User: The target is a bacterial protein, D-alanine--poly(phosphoribitol) ligase subunit 2. What site does my 73-residue minibinder cover?

Target sequence: MEEKILTLLSEEYPEIDFTASNELVDDGILDSLTITGIIATLTMEFGITIPYEEIVEKNFNSIAGLARMVEKLQ

Starting binder sequence: SNNYPGLSIPRQIPHVVDDAVKELFREKGKYAPISDEEIEALAKAVKEELGMDVDVDIIVQLLKVHIHLFRNQ

In silico complex, binder last:
Amino acid sequence: MEEKILTLLSEEYPEIDFTASNELVDDGILDSLTITGIIATLTMEFGITIPYEEIVEKNFNSIAGLARMVEKLQ
Amino acid sequence: SNNYPGLSIPRQIPHVVDDAVKELFREKGKYAPISDEEIEALAKAVKEELGMDVDVDIIVQLLKVHIHLFRNQ
Repeated sequence: MEEKILTLLSEEYPEIDFTASNELVDDGILDSLTITGIIATLTMEFGITIPYEEIVEKNFNSIAGLARMVEKLQ
Repeated sequence: SNNYPGLSIPRQIPHVVDDAVKELFREKGKYAPISDEEIEALAKAVKEELGMDVDVDIIVQLLKVHIHLFRNQ
């Protein structure tokens, strides 16, 4: 799952190095517009609904966090 | 159609959502209560602007998320 999400997000956001940090949100690498775009991308790719409670730094700070979130919601 | 035709579909959606939320905040204020009916109407307007077959419920979700993110920044 991590490789699939890294490939998907790197294709949509070639300007962002998602492997540059394990604190992507806390380091300010992801802003609100990008986080909303990641949610749209994951929702459309995986056919999932990401509930409000999942939109936390732990889940968005790394590809590993995003992968665990997506796997849980499938 | 919308103002972001050079972007992929997944990347167009957040920009149109962002524009809609900024306009809403400009008209009502960032923390003004927003009813479920108002969110639904805004989601339909965003869907019309996108000009694509995106589920209105996905747009409702993205609007709510984006509003929340702005309010907690």

Reply: The site is mostly helical, with loops alongside. The binder's helix 1 lies against target residues including Glu12, Tyr13, Leu33, Gly37 and Met44. Its helix 3 runs along the target from Ser32 to Thr43 and reaches Ile50 and Ile55. All structures and binding effects discussed here are computed predictions, not experimental measurements.

User: What does I58T do in helix 3?

Reply: Predicted binding is essentially unchanged. The binder's Ile58 rests against target Thr43, whereas the smaller, more polar threonine only grazes it. That contact appears to contribute little, and the starting design stays in place.

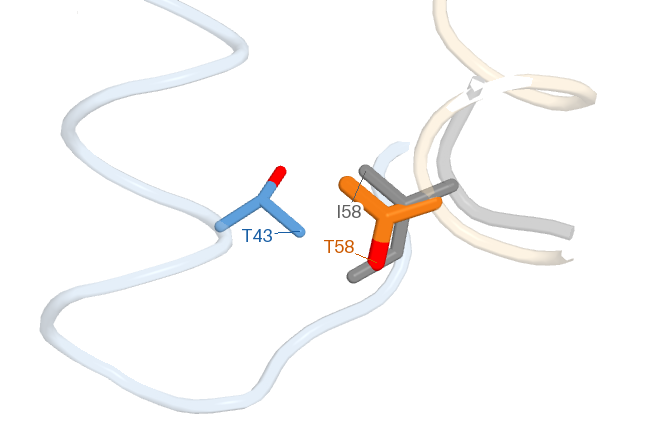
I58T beside target Thr43, with the old side chain gray, the new one orange and the target blue. Here and below, any dashes link polar atoms that lie close in one sampled model; the text counts only contacts that most of the models share.

User: And L69F, farther along that helix?

Reply: The modelled interface deteriorates sharply. The binder's Leu69 sits against target Ser32 and Ile35. Phenylalanine keeps both and adds target Ile55, but binder His66 loses its packing against target Thr36, and binder Ile13 leaves target Met44. The rigid ring may fit only at its neighbours' expense.

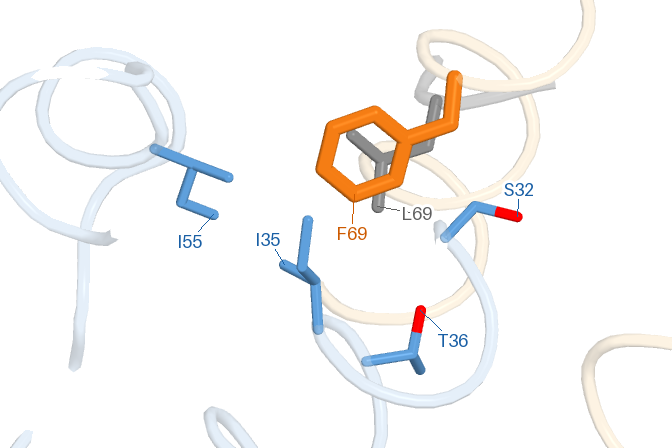
L69F with target Ser32, Ile35, Thr36 and Ile55.

User: How does H66N fare?

Reply: This mutant is far less likely to bind, by the model. In helix 3, His66 lies against target Ser32 and Thr36 and hydrogen-bonds to the latter. Asparagine hardly reaches that threonine, suggesting that a polar group is of little use here on so short a side chain.

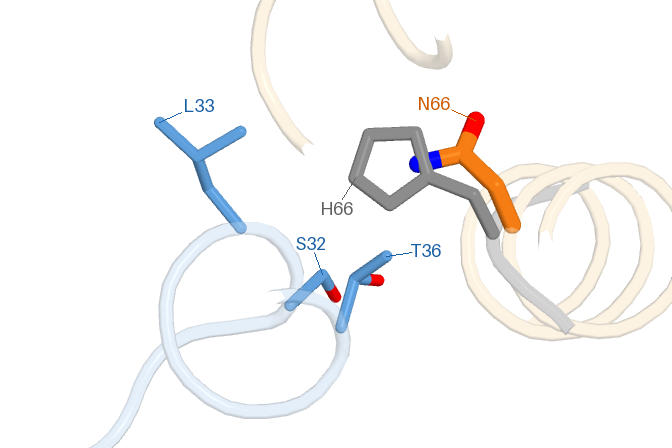
H66N with target Ser32, Leu33 and Thr36.

User: What about R11M in helix 1?

Reply: It is predicted to be tolerated, without a gain, and is not kept. Methionine preserves the arginine's packing against target Glu12 and Tyr13 but gives up a hydrogen bond to the Glu12 backbone and a salt bridge to target Glu15. Those polar links may be worth little because water competes for them.

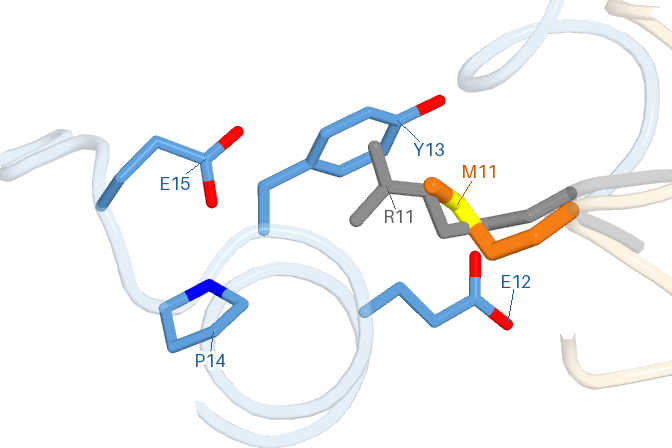
R11M with target Glu12, Tyr13, Pro14 and Glu15.

User: What happens with P14Q in the binder?

Reply: Predicted binding stays about level. The helix 1 proline touches target Thr36 and Gly37. Glutamine touches target Leu33 and Gly37 and hydrogen-bonds to Tyr13 and the Leu33 backbone. The new bonds may only repay the cost of taking the amide out of water, and proline stays.

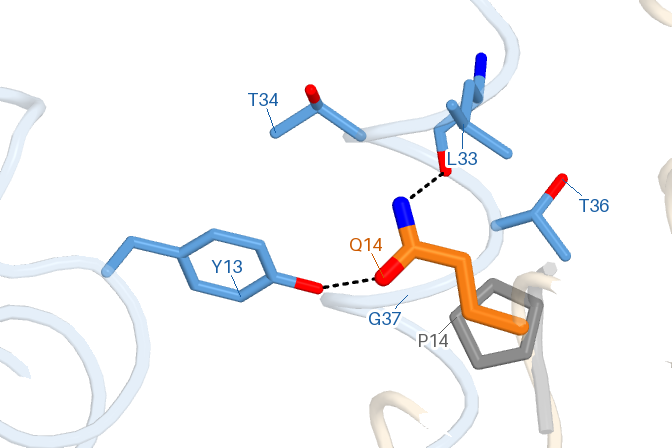
P14Q with target Tyr13, Leu33, Thr36 and Gly37.

User: How does L69R compare?

Reply: It is predicted to be very damaging. Arginine retains the leucine's contact with target Ile35 but loses Ser32, and binder His66 no longer packs against target Thr36. A long, charged side chain probably suits this partly nonpolar patch poorly.

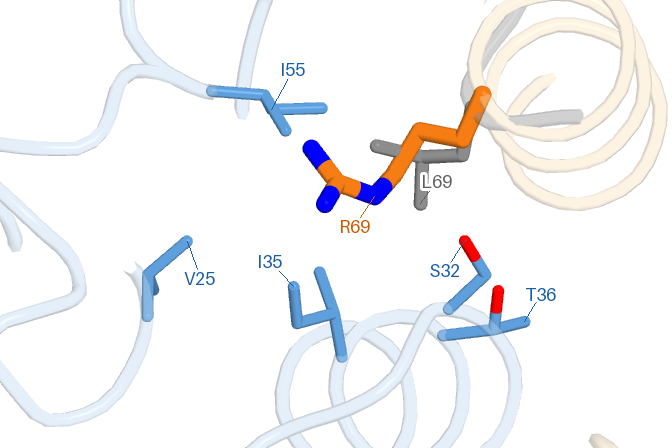
L69R with target Val25, Ser32, Ile35, Thr36 and Ile55.

User: What does V65Y do?

Reply: Predicted binding is greatly reduced. Val65, in helix 3, touches target Ile55, and tyrosine reaches target Ile35 and Ile39 as well. However, binder His66 again loses its packing against target Thr36. The large ring may prop the helix away from its best fit despite touching more of the target.

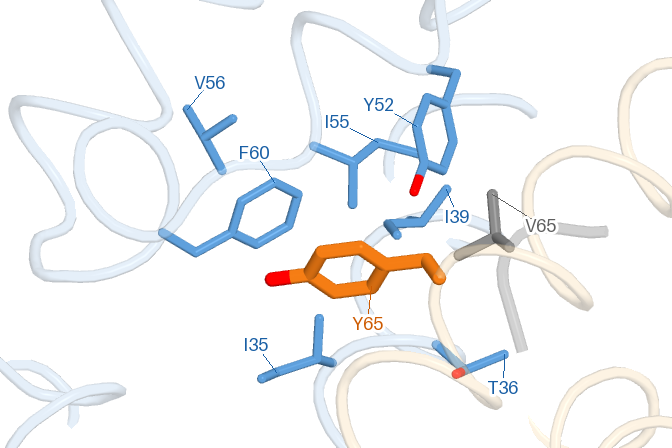
V65Y with target residues including Ile35, Ile39, Tyr52 and Ile55.

User: And L69D?

Reply: The modelled interface deteriorates badly. Aspartate hydrogen-bonds to target Ser32 but gives up the leucine's packing there and on target Ile35. The bond apparently cannot make up for lost nonpolar contact and a charge beside a hydrophobic side chain.

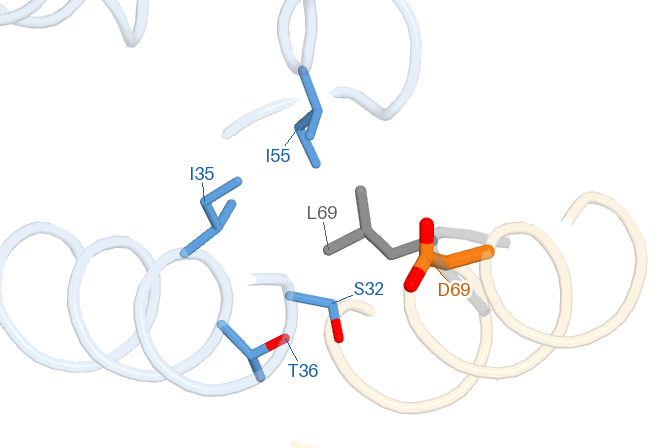
L69D with target Ser32, Ile35, Thr36 and Ile55.

User: What about L69S?

Reply: By the model, this mutant is much less likely to bind. Serine only brushes target Ser32 and does not reach Ile35. Since it is neither charged nor bulky, losing the leucine's packing seems harmful in itself.

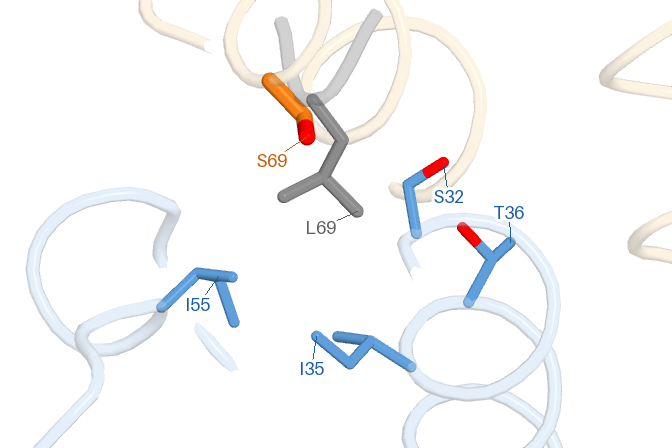
L69S with target Ser32, Ile35, Thr36 and Ile55.

User: How does L69N fare?

Reply: Predicted binding is steeply reduced. Asparagine holds no lasting contact with the target, and binder His66 stops packing against target Ser32 and Thr36. Asparagine is close to leucine in shape but polar, so the position appears to need hydrophobic character as well as a suitable size.

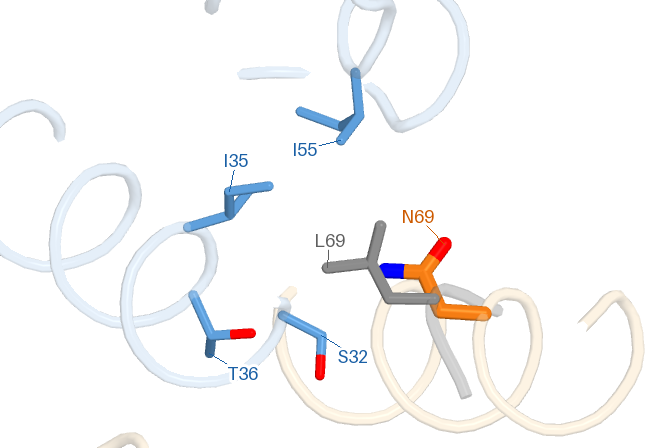
L69N with target Ser32, Ile35, Thr36 and Ile55.

User: What happens with H66Q?

Reply: It is predicted to be damaging, though less so than H66N. Glutamine keeps the hydrogen bond to target Thr36 but lacks the histidine's packing against target Ser32 and Thr36. Together, the two mutants suggest that both the bond and the ring contribute. The starting design is still the best design so far.

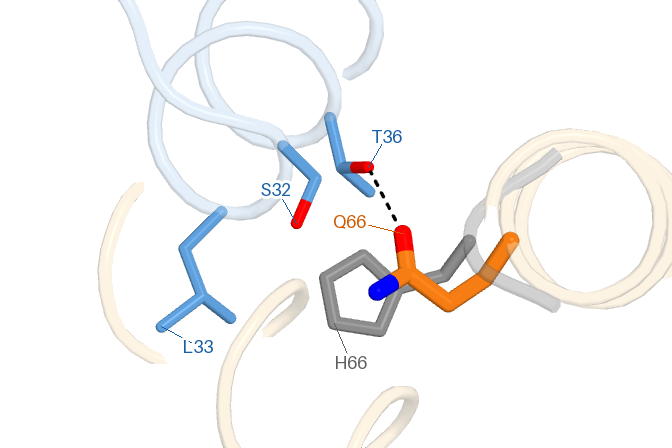
H66Q with target Ser32, Leu33 and Thr36.

User: What does I9P do at the start of helix 1?

Reply: The modelled interface improves, making this mutant the best design so far. The binder's Ile9 only skims target Met44, and proline has no consistent target contact, so contacts do not explain the gain. Proline is often comfortable in a helix's first turn and may steady the backbone there.

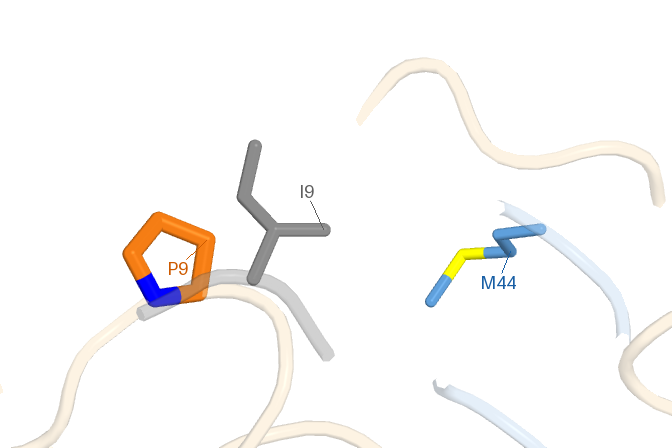
I9P with target Met44.

User: With I9P carried forward, what about D18L?

Reply: Predicted binding is strongly reduced. Aspartate and leucine both touch target Leu33 from helix 1, so that contact offers no explanation. Elsewhere, binder Pro10 and Pro14 gain packing, while binder Arg11, Ile13 and Leu62 lose theirs against target Glu12, Met44 and Ala40, respectively. The binder may be settling differently across the site.

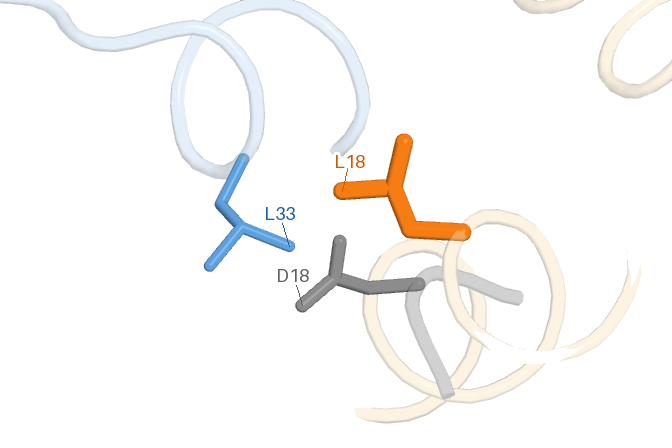
D18L with target Leu33.

User: How does L62V compare?

Reply: This mutant is less likely to bind, by the model. From helix 3, Leu62 spans target Thr36, Ile39 and Ala40, while valine reaches only Ala40. The hydrogen bond from binder Gln61 to the target's Ile50 backbone also disappears. Valine is shorter and less suited to helices, and either property could contribute.

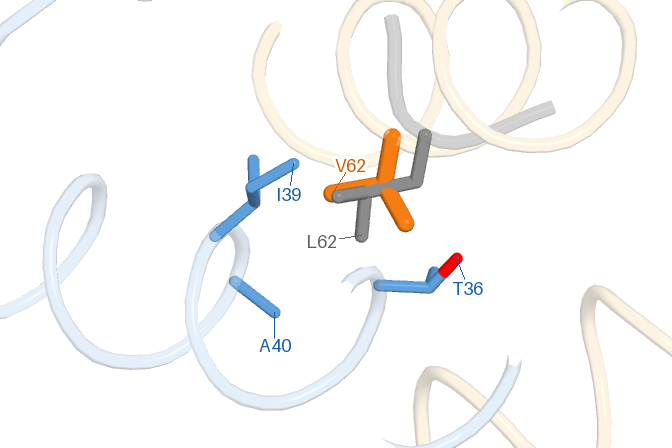
L62V with target Thr36, Ile39 and Ala40.

User: And Q61N, next to it?

Reply: Predicted binding is improved, and I9P+Q61N becomes the best design so far. Both amides hydrogen-bond to the backbone of target Ile50. With asparagine, binder Val65 gains contact with target Ile39, although binder Arg11 loses packing against target Glu12. Making the same bond with a shorter side chain may let helix 3 sit more snugly.

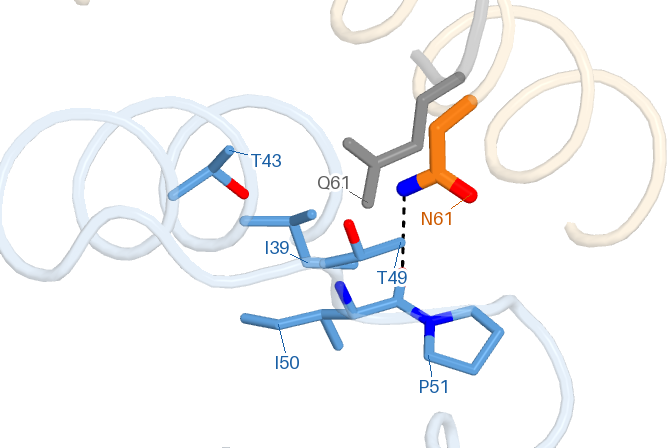
Q61N with target Ile39, Thr43, Thr49, Ile50 and Pro51.

User: What does P10I do on that background?

Reply: The edit is predicted to be tolerated but brings no advantage. In helix 1, Pro10 touches target Glu12, and isoleucine adds target Thr41 and Met44. Binder Ile13 meanwhile loses that methionine, so the changes may offset each other. Proline stays.

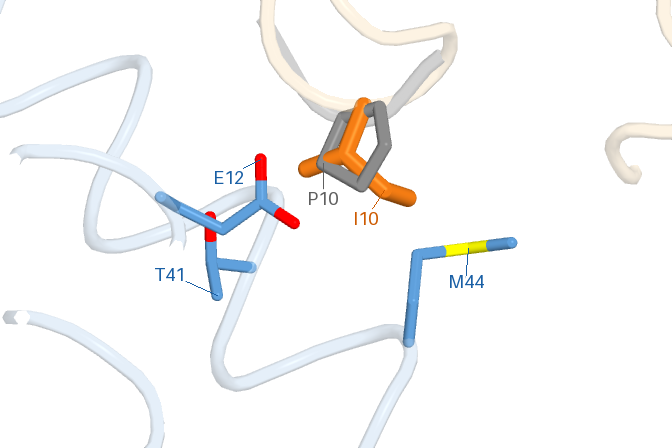
P10I with target Glu12, Thr41 and Met44.

User: What about E40R in the binder's helix 2?

Reply: Predicted binding is effectively unchanged, and the edit is not kept. Neither glutamate nor arginine makes a sustained contact with the target, which probably explains why reversing the charge matters so little.

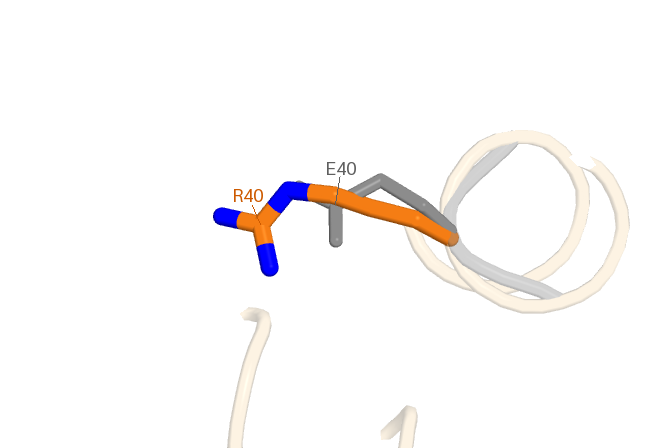
E40R, with no target residue near enough to be drawn.

User: How does D18L fare when added to I9P+Q61N?

Reply: The modelled interface again deteriorates severely. Leucine keeps the aspartate's contact with target Leu33, and binder Pro10 and Arg11 gain packing, but binder Ile13, Val65 and His66 lose theirs against target Met44, Ile39 and Thr36, respectively. The result on both backgrounds suggests that Asp18 has a role its direct contact does not reveal.

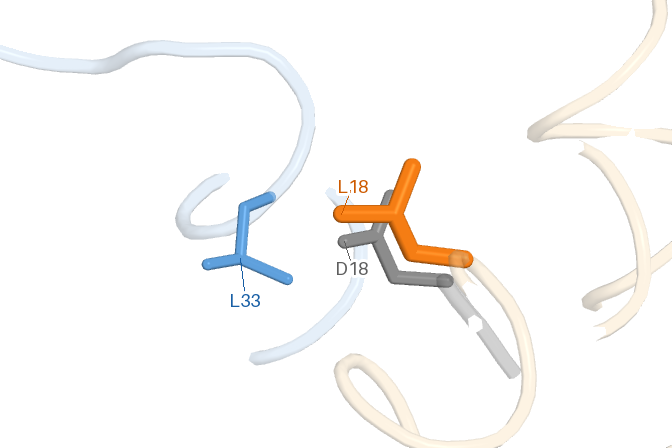
D18L beside target Leu33.

User: What happens with P10R?

Reply: This mutant is about as likely to bind as the best design so far, by the model, and is not kept. Arginine trades the proline's contact with target Glu12 for packing against target Thr41 and Met44 and a salt bridge to Glu45. Restraining a flexible, well-hydrated side chain may cost as much as those contacts return.

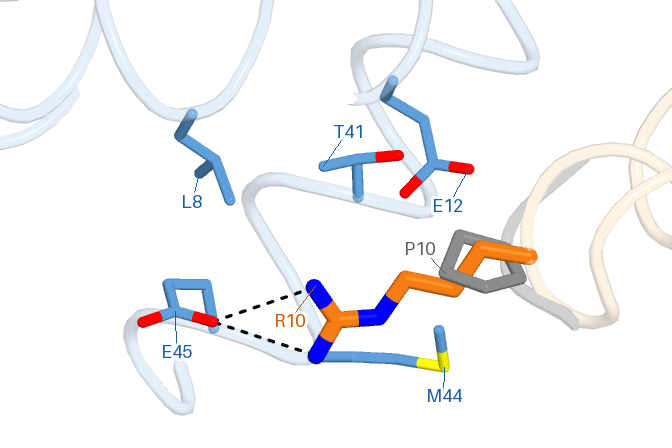
P10R with target Leu8, Glu12, Thr41, Met44 and Glu45.

User: Which design is best overall?

Reply: It is I9P+Q61N, whose predicted binding is greatly improved over the starting design.

Final binder sequence: SNNYPGLSPPRQIPHVVDDAVKELFREKGKYAPISDEEIEALAKAVKEELGMDVDVDIIVNLLKVHIHLFRNQ

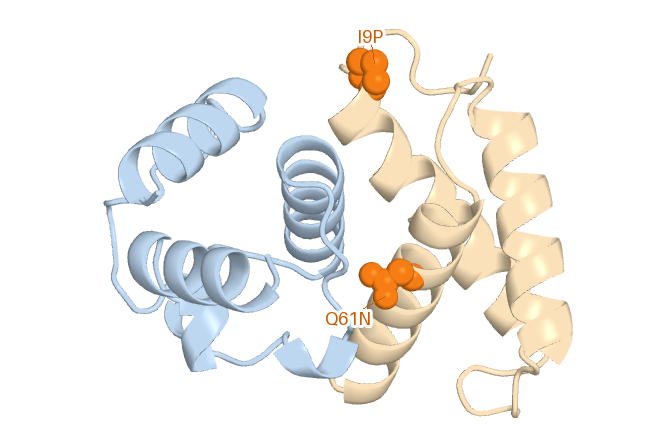
The final complex, with the target pale blue, the binder pale orange and the side chains changed by I9P+Q61N as orange spheres.

User: What does this target want from a binder?

Reply: The predictions favor a closely fitted helix 3. They prefer leucine at binder position 69, against target Ser32, Ile35 and Ile55, and histidine at 66, which both packs against and hydrogen-bonds to target Thr36. A compact valine suits position 65, beside target Ile39, Tyr52 and Ile55. Leucine at 62 has the reach for target Ile39 and Ala40, and the short amide of asparagine at 61 suits the target's Ile50 backbone. In helix 1, they favor proline at 9 and aspartate over leucine at 18, though direct contacts explain neither preference.

They argue against aromatic bulk at binder positions 65 and 69, polar or charged side chains at 69, amides at 66 and shortening at 62. Binder positions 10, 11, 14, 40 and 58 accept the replacements tried without benefit. Extra contacts, hydrogen bonds or salt bridges do not reliably improve predicted binding here, and preserving the fit around target Ser32, Ile35 and Thr36 appears to matter more.